Mutating a minibinder against exosporium protein C

The target is exosporium protein C from Paenibacillus.

Target sequence: MAQLIDYNVSVPAVVTNQVAIELPLTPNKAILSQLGIFVLPQFAHNNRVQLVATFGGQGTSGIPRFLFRVFRDNQEIYYIEQGFETGYEHFGIATFQVIDINVPAGAHAYTFYVENLQPGATGQIIGPMNVSAAVYAV

Starting binder sequence: SISDENFDILEEQAIESARSAKRQGRSEEDMGEFLRVMLQAMVDAHENGSVSQDQLDEYRALLDELYEEFAAQ

Modelled complex:
């Protein structure tokens, strides 16, 4: 029987254009959010961490390529690439889920970053922005 | 590094994370571990250029303050 054993959220922005976070060109990153969770030792062998993230973005010049990167502590565990451009689809929402399995006992931090993979193009995170982490014992 | 305005958002997230851990009845030891992990992740963000040294120093001071408030109850 699955049991919710920890839950944390961050909602830095609720609407489009509420923030303006420039995407640096790779290999530089912009930090978007950080969430902490705790796994009690008795659940270390039988847990699932469900992360859900939503970041609104805008291409501001050319065709930027947004790379969202997710770290547990100092290890990258997930990434997703999303394209935005300055023409017809220059506003967009990246919503993605990360599933982490049998996370070790103790405290952990999940850190969300973004970077631009396309030289000569520019983009921003403009909102909305929210992330959640749900820890289940299974 | 991010702007100071956007960094303030990260600090608000840290405060809410500590409040959540307190509401869940975490021990002083577990709270300390929690804050150390959050700090280390921000150290990593500083090392990759995402936050400035001044921002990291402010974050560390915030986390020390949150721990002291928890321990004093």
């Amino acid at each position: 029987m699955a049991q919710l054993i920890d839950y944390n959220v961050s909602v830095p922005a609720v609407v489009t254009n509420q923030v303006a976070i420039e995407l640096p060109l790779t290999p530089n990153k912009a930090i978007l959010s950080q969430l902490g969770i705790f796994v009690l030792p008795q659940f270390a062998h039988n847990n699932r961490v469900q992360l859900v993230a939503t970041f609104g973005g805008q291409g501001t010049s050319g065709i930027p390529r947004f790379l969202f990167r997710v770290f547990r502590d100092n290890q990258e565990i997930y990434y997703i690439e999303q394209g935005f451009e300055t023409g017809y689809e220059h506003f967009g929402i990246a919503t993605f889920q990360v599933i982490d399995i049998n996370v070790p006992a103790g405290a952990h931090a999940y850190t969300f970053y973004v970077e631009n993979l396309q030289p000569g193009a520019t983009g921003q995170i403009i909102g909305p922005m929210n992330v959640s982490a749900a820890v289940y014992a299974v | 590094s991010i702007s100071d305005e956007n960094f303030d958002i990260l600090e608000e997230q840290a405060i809410e994370s500590a409040r959540s851990a307190k509401r869940q009845g975490r021990s002083e030891e577990d709270m300390g571990e929690f804050l150390r992990v959050m700090l280390q992740a921000m150290v990593d963000a500083h090392e990759n250029g995402s936050v400035s040294q001044d921002q990291l120093d402010e974050y560390r001071a915030l986390l020390d303050e949150l721990y002291e408030e928890f321990a004093a109850q």

All structures and effects on binding described here are computed rather than measured, so they may be mistaken.

1. The starting binder is our initial working design, and the first mutation is M38Q, in its second helix. M38 lies against target Q34 and L35 and makes a backbone hydrogen bond to Q34. Predicted affinity is essentially unchanged, so methionine stays. The glutamine only grazes target Q34, G36 and A109, which suggests that close methionine packing is not essential here.

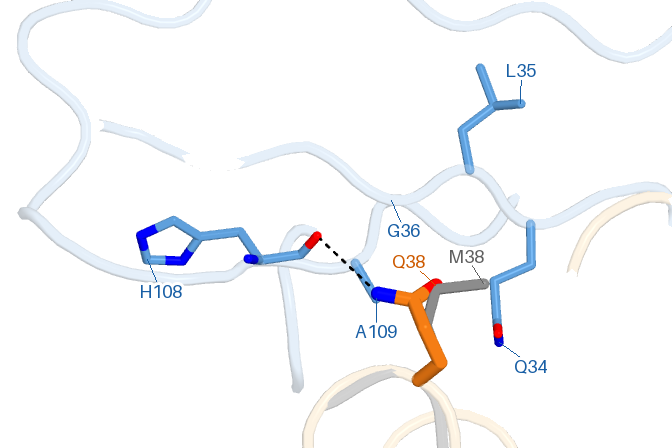
M38Q near target Q34, L35 and A109, with the old side chain gray, the new one orange and target residues blue. The close-ups each come from a single predicted structure, whose polar contacts are dashed; some don't hold up in repeat predictions, and the text doesn't count them.

2. This trial pairs M38S with M42W, one helical turn apart. Binder M38 contacts target Q34 and L35, while M42 rests on target I31. The pair scores far below the working design and is dropped. The serine hydrogen-bonds to Q34 and the tryptophan still meets I31, but distant contacts go, including the bond from binder S17 to target N8. Shrinking one side chain while enlarging the other may reseat the helix, though neither can be blamed alone.

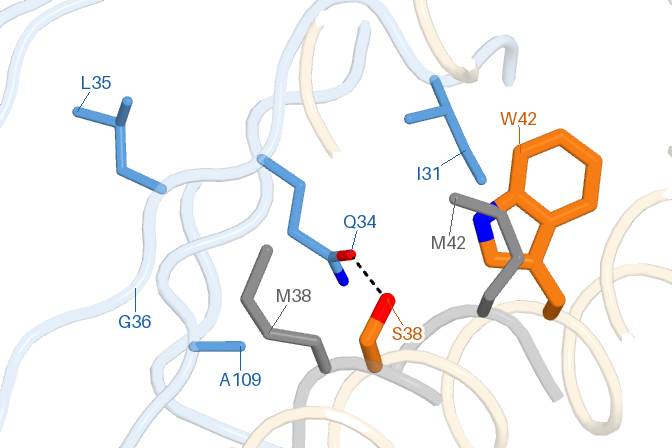
M38S and M42W beside target I31, Q34 and L35.

3. S50M changes the binder loop after helix 2, where serine hydrogen-bonds to the backbone of target K29 and touches I31. Predicted binding is much weaker, and serine is retained. Methionine trades both contacts for one with target A30, and binder helix 1 loses hydrogen bonds to target N8 and D6. A small polar residue probably lets this loop sit close to the target backbone.

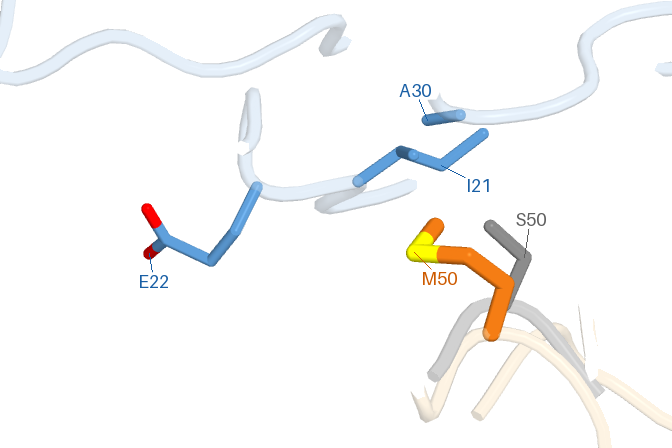
S50M near target I21, E22 and A30, with the old binder superimposed on the new pose.

4. V37W replaces a helix 2 valine that sits against target A107, H108 and A109. Predicted affinity falls sharply, so the mutation is discarded. The tryptophan lies on target D73 and N74 instead, while binder F34 and M38 lose their respective contacts with target I37 and L35. The ring seems too large for the valine's site, unsettling its neighbours.

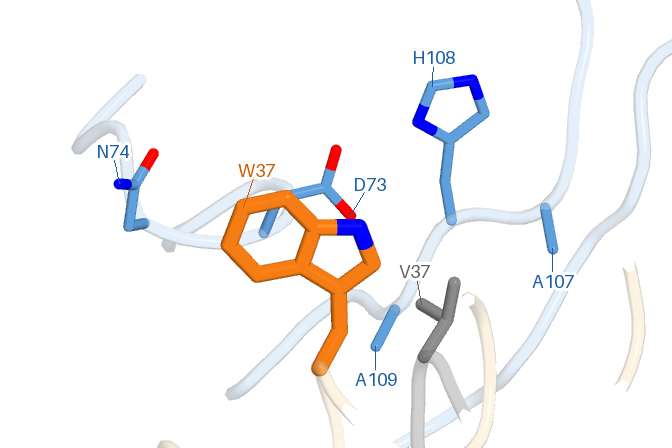
V37W with target D73, N74 and A107 to A109.

5. M38N puts a short amide in place of the methionine that meets target Q34 and L35. The variant is inferior by the score and is not kept. Asparagine only brushes the target, much as glutamine did without penalty, so the contacts do not explain the difference. Glutamine's greater length or stronger preference for helices may matter.

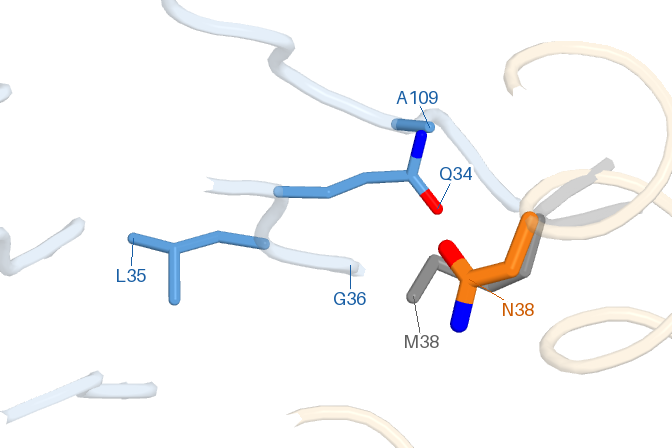
M38N facing target Q34, L35, G36 and A109.

6. I2R and V37A come together. Binder I2 touches target I31, and V37 covers target A107 to A109. The result scores about level with the working design, which stays as it is. Arginine moves to target A20, and alanine keeps the contacts with A107 and H108. Position 37 appears to accept a smaller side chain more readily than a larger one, although the two mutations could be offsetting each other.

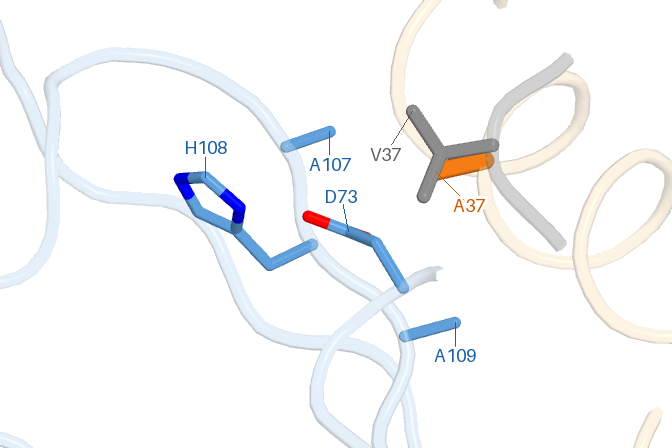
V37A beside target A107, H108 and A109.

7. I9N in helix 1 is combined with R26Y in the following loop. Binder I9 leans on target P12, while R26 forms a salt bridge with target D6 and contacts F38. The pair is expected to enhance affinity, and both mutations enter the working design. Asparagine still touches P12, and tyrosine hydrogen-bonds to D6 while lying against F38. An aromatic ring may suit that phenylalanine better, but the partners are unchanged and neither mutation is tested alone.

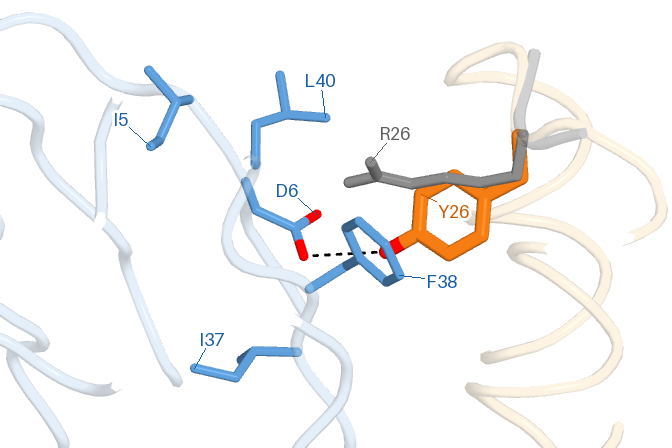
R26Y near target D6, I37 and F38.

8. A41E places a charge in helix 2, where alanine only skims target Q34, A109, T111 and Y113. Predicted binding is far weaker, and alanine remains. The glutamate hydrogen-bonds to target T111 and to the backbone of D73 and N74, but it also approaches the negative charge of D73. Binder N48 meanwhile loses its bond to target Y113. Repulsion and the cost of stripping water from a carboxylate probably outweigh the new bonds.

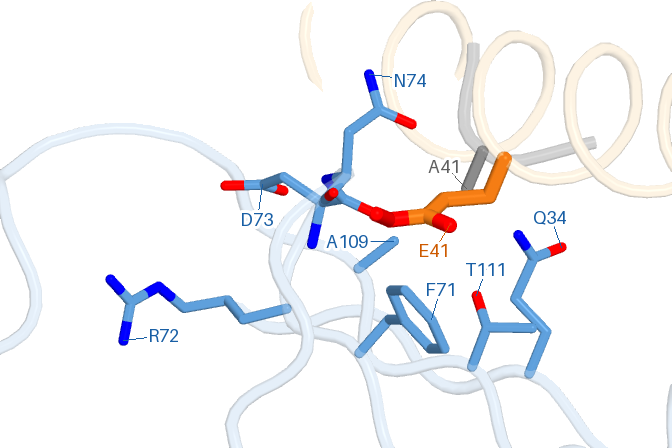
A41E among target D73, N74, A109 and T111.

9. M42L exchanges the helix 2 methionine resting on target I31 for another hydrophobic residue. It scores below the working design and is set aside. Leucine hardly reaches target I31 or Q34, and binder M38 loses its contact with target L35. The longer, unbranched methionine likely spans this gap more easily.

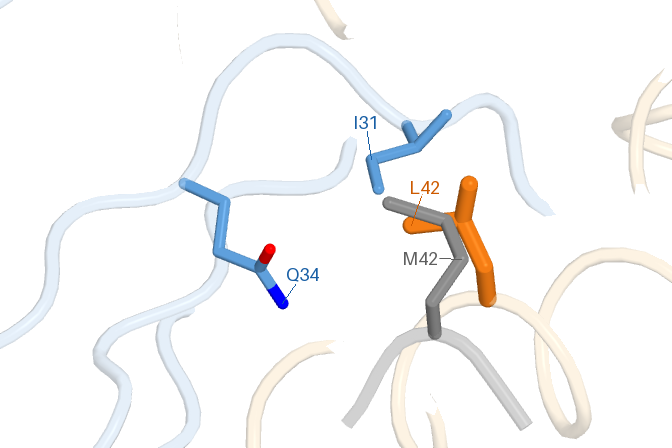
M42L opposite target I31 and Q34.

10. The mutations here are L10M and S50E. Binder L10, in helix 1, contacts target I31 and S33, while S50 touches I31 and bonds to the backbone of target K29. Predicted affinity falls steeply, and neither is kept. Methionine adds a contact with target Q34 and glutamate forms a salt bridge with K29, but the serine's contacts vanish, along with binder A45's packing and N48's hydrogen bond at target Y113. Trial 3 makes position 50 the likelier cause, though this pair cannot establish it.

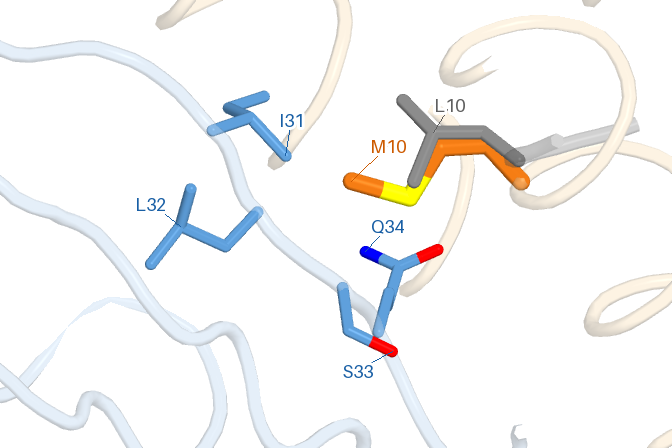
L10M alongside target I31, S33 and Q34.

11. E33L and M38V both alter helix 2. Binder E33 lies against target A107 and hydrogen-bonds to its backbone, and M38 meets target Q34 and L35. By the score this variant is far inferior, so the working design stands. Leucine loses the hydrogen bond and scarcely meets A107, while valine reaches only Q34. The missing bond and a short side chain that fits helices poorly could both contribute.

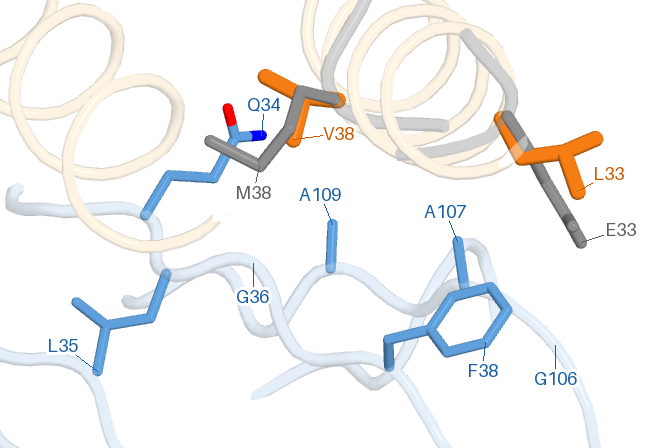
M38V and E33L with target Q34, L35, G106 and A107.

12. F34L is tried with S50Q. Binder F34, in helix 2, covers target G36, I37 and A107, and S50 engages target I31 and the K29 backbone. Together they are expected to reduce affinity greatly, and both are rejected. Leucine retains only G36, and glutamine touches K29 without the backbone bond. Lost aromatic surface and a crowded loop are both plausible causes, which this trial cannot separate.

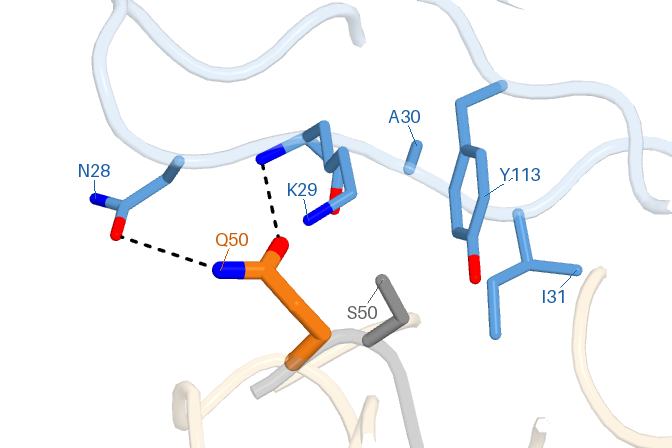
S50Q near target K29, A30, I31 and Y113.

13. S50Y substitutes an aromatic ring for the same serine, next to target K29 and I31. It scores far below the working design and is not adopted. Tyrosine lies on target I21 and A30, the backbone bond is gone, and binder helix 2 loses packing against target A107, L35 and Y113. Keeping a hydroxyl is evidently not enough, probably because it must sit on a short side chain.

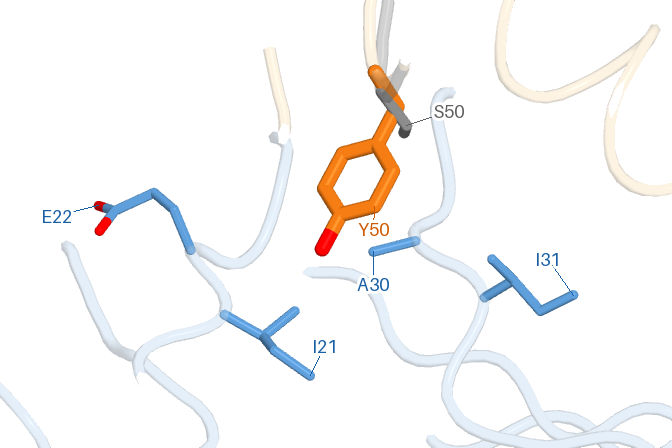
S50Y near target I21, A30 and I31, with the old binder overlaid on the new pose.

14. Q24K changes a helix 1 glutamine that hydrogen-bonds to target D6. Predicted affinity rises, and K24 joins N9 and Y26 in the working design. Lysine forms a salt bridge with D6 and a hydrogen bond to the backbone of target Y7. It likely helps by giving the aspartate a positive partner again, a role binder R26 played until trial 7.

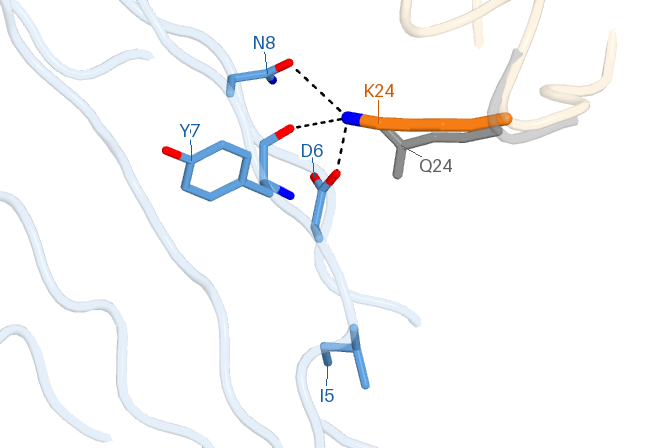
Q24K beside target D6, Y7 and N8.

15. N48E lies late in helix 2, where asparagine both touches and hydrogen-bonds to target Y113. Predicted binding is weaker, so asparagine stays. Glutamate gives up Y113 for a salt bridge with target K29. An ion pair with a flexible loop lysine may be poor compensation for losing contact with the tyrosine.

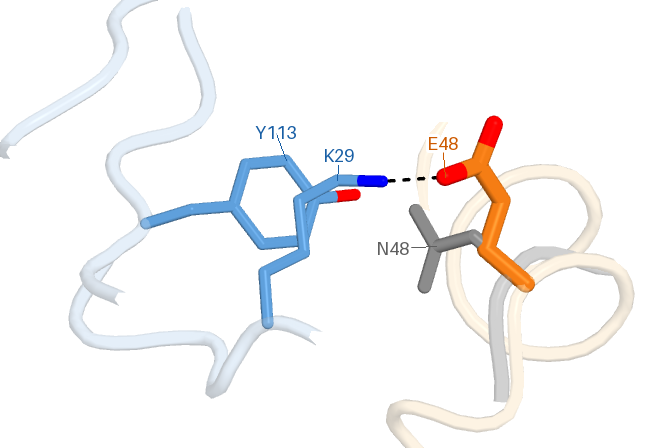
N48E with target K29 and Y113.

16. I2W enlarges the residue near the binder's N terminus that contacts target I31. The variant is inferior by the score and is not carried forward. Tryptophan settles on target V19, A20 and I21, while binder K24 loses its bond to target Y7 and binder N48 its packing on target Y113. Arginine also left I31 in trial 6 without a net penalty, so these wider shifts may be the greater cost.

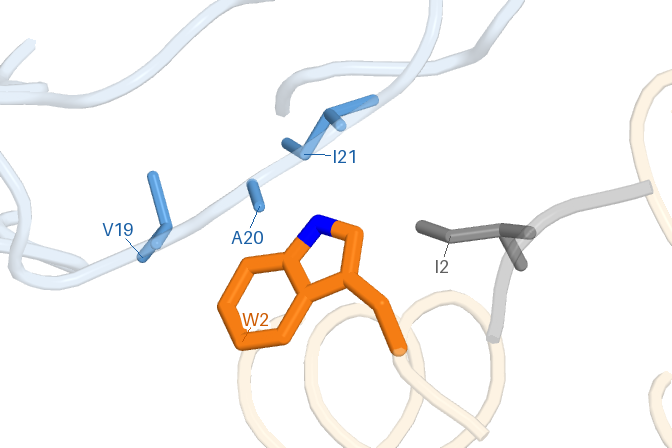
I2W near target V19, A20 and I21, with the old binder superimposed on the new pose.

17. N6H replaces a helix 1 asparagine that touches target I21. The mutant is superior by the score and becomes the working design. Histidine keeps I21, adds target L32 and M129, and hydrogen-bonds to the backbone of target I31 and L32. Binder N9 and Q13 also gain bonds to the target backbone, at P12 and V11 respectively, although binder L10 and F34 lose some packing. The imidazole ring probably suits this site by offering both a flat face and polar nitrogens.

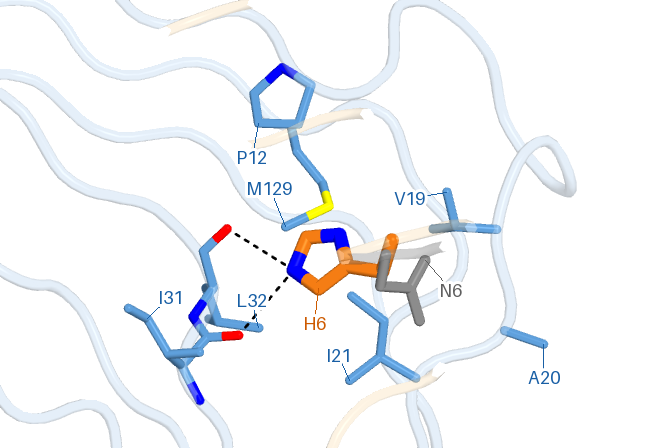
N6H among target I21, I31, L32 and M129.

18. N48I puts a hydrophobic residue where asparagine now contacts target K29 and Y113 and hydrogen-bonds to the latter. Predicted affinity holds about steady, and the working design keeps asparagine. Isoleucine preserves both packing contacts without the hydrogen bond. Taken with N48E, this suggests that lying against Y113 matters more than bonding to it.

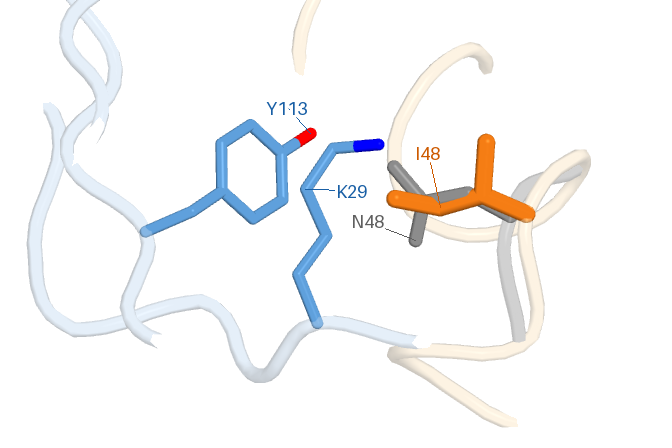
N48I with target K29 and Y113.

The best design overall carries N6H, I9N, Q24K and R26Y. It scores far above the starting binder, and its interface is predicted with confidence.

Final binder sequence: SISDEHFDNLEEQAIESARSAKRKGYSEEDMGEFLRVMLQAMVDAHENGSVSQDQLDEYRALLDELYEEFAAQ

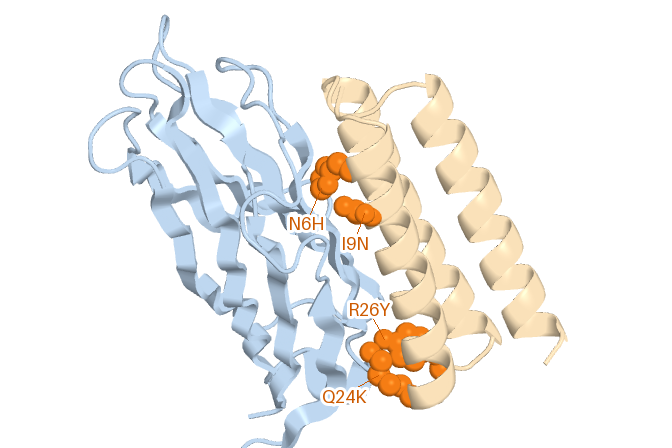
The final complex, with the target pale blue, the binder pale orange and the side chains that differ from the start as orange spheres.

The predictions favor a binder that lays two helices across the target's strands, combining close packing with hydrogen bonds to the target backbone. Along binder helix 1, they favor histidine at 6, beside target I21, L32 and M129, and a positive side chain at 24, facing target D6. Asparagine at 9, on target P12, and tyrosine at loop position 26, on target D6 and F38, are supported only as a pair.

Along binder helix 2, the predictions favor a compact residue at 37, a long unbranched one such as methionine or glutamine at 38, alanine over glutamate at 41, and methionine at 42 to reach target I31. Position 48 can be polar or hydrophobic, apparently provided it stays against target Y113. Binder E33 and F34 seem worth keeping, though each was changed only alongside another mutation. In the next loop, position 50 strongly prefers its small serine.

The changes to avoid, by these predictions, are larger residues at binder position 50, tryptophan at 2 or 37, short side chains at 38, and a negative charge beside target D73. Nor do they favor a salt bridge to target K29 when it costs the existing contacts with target Y113 or the nearby backbone.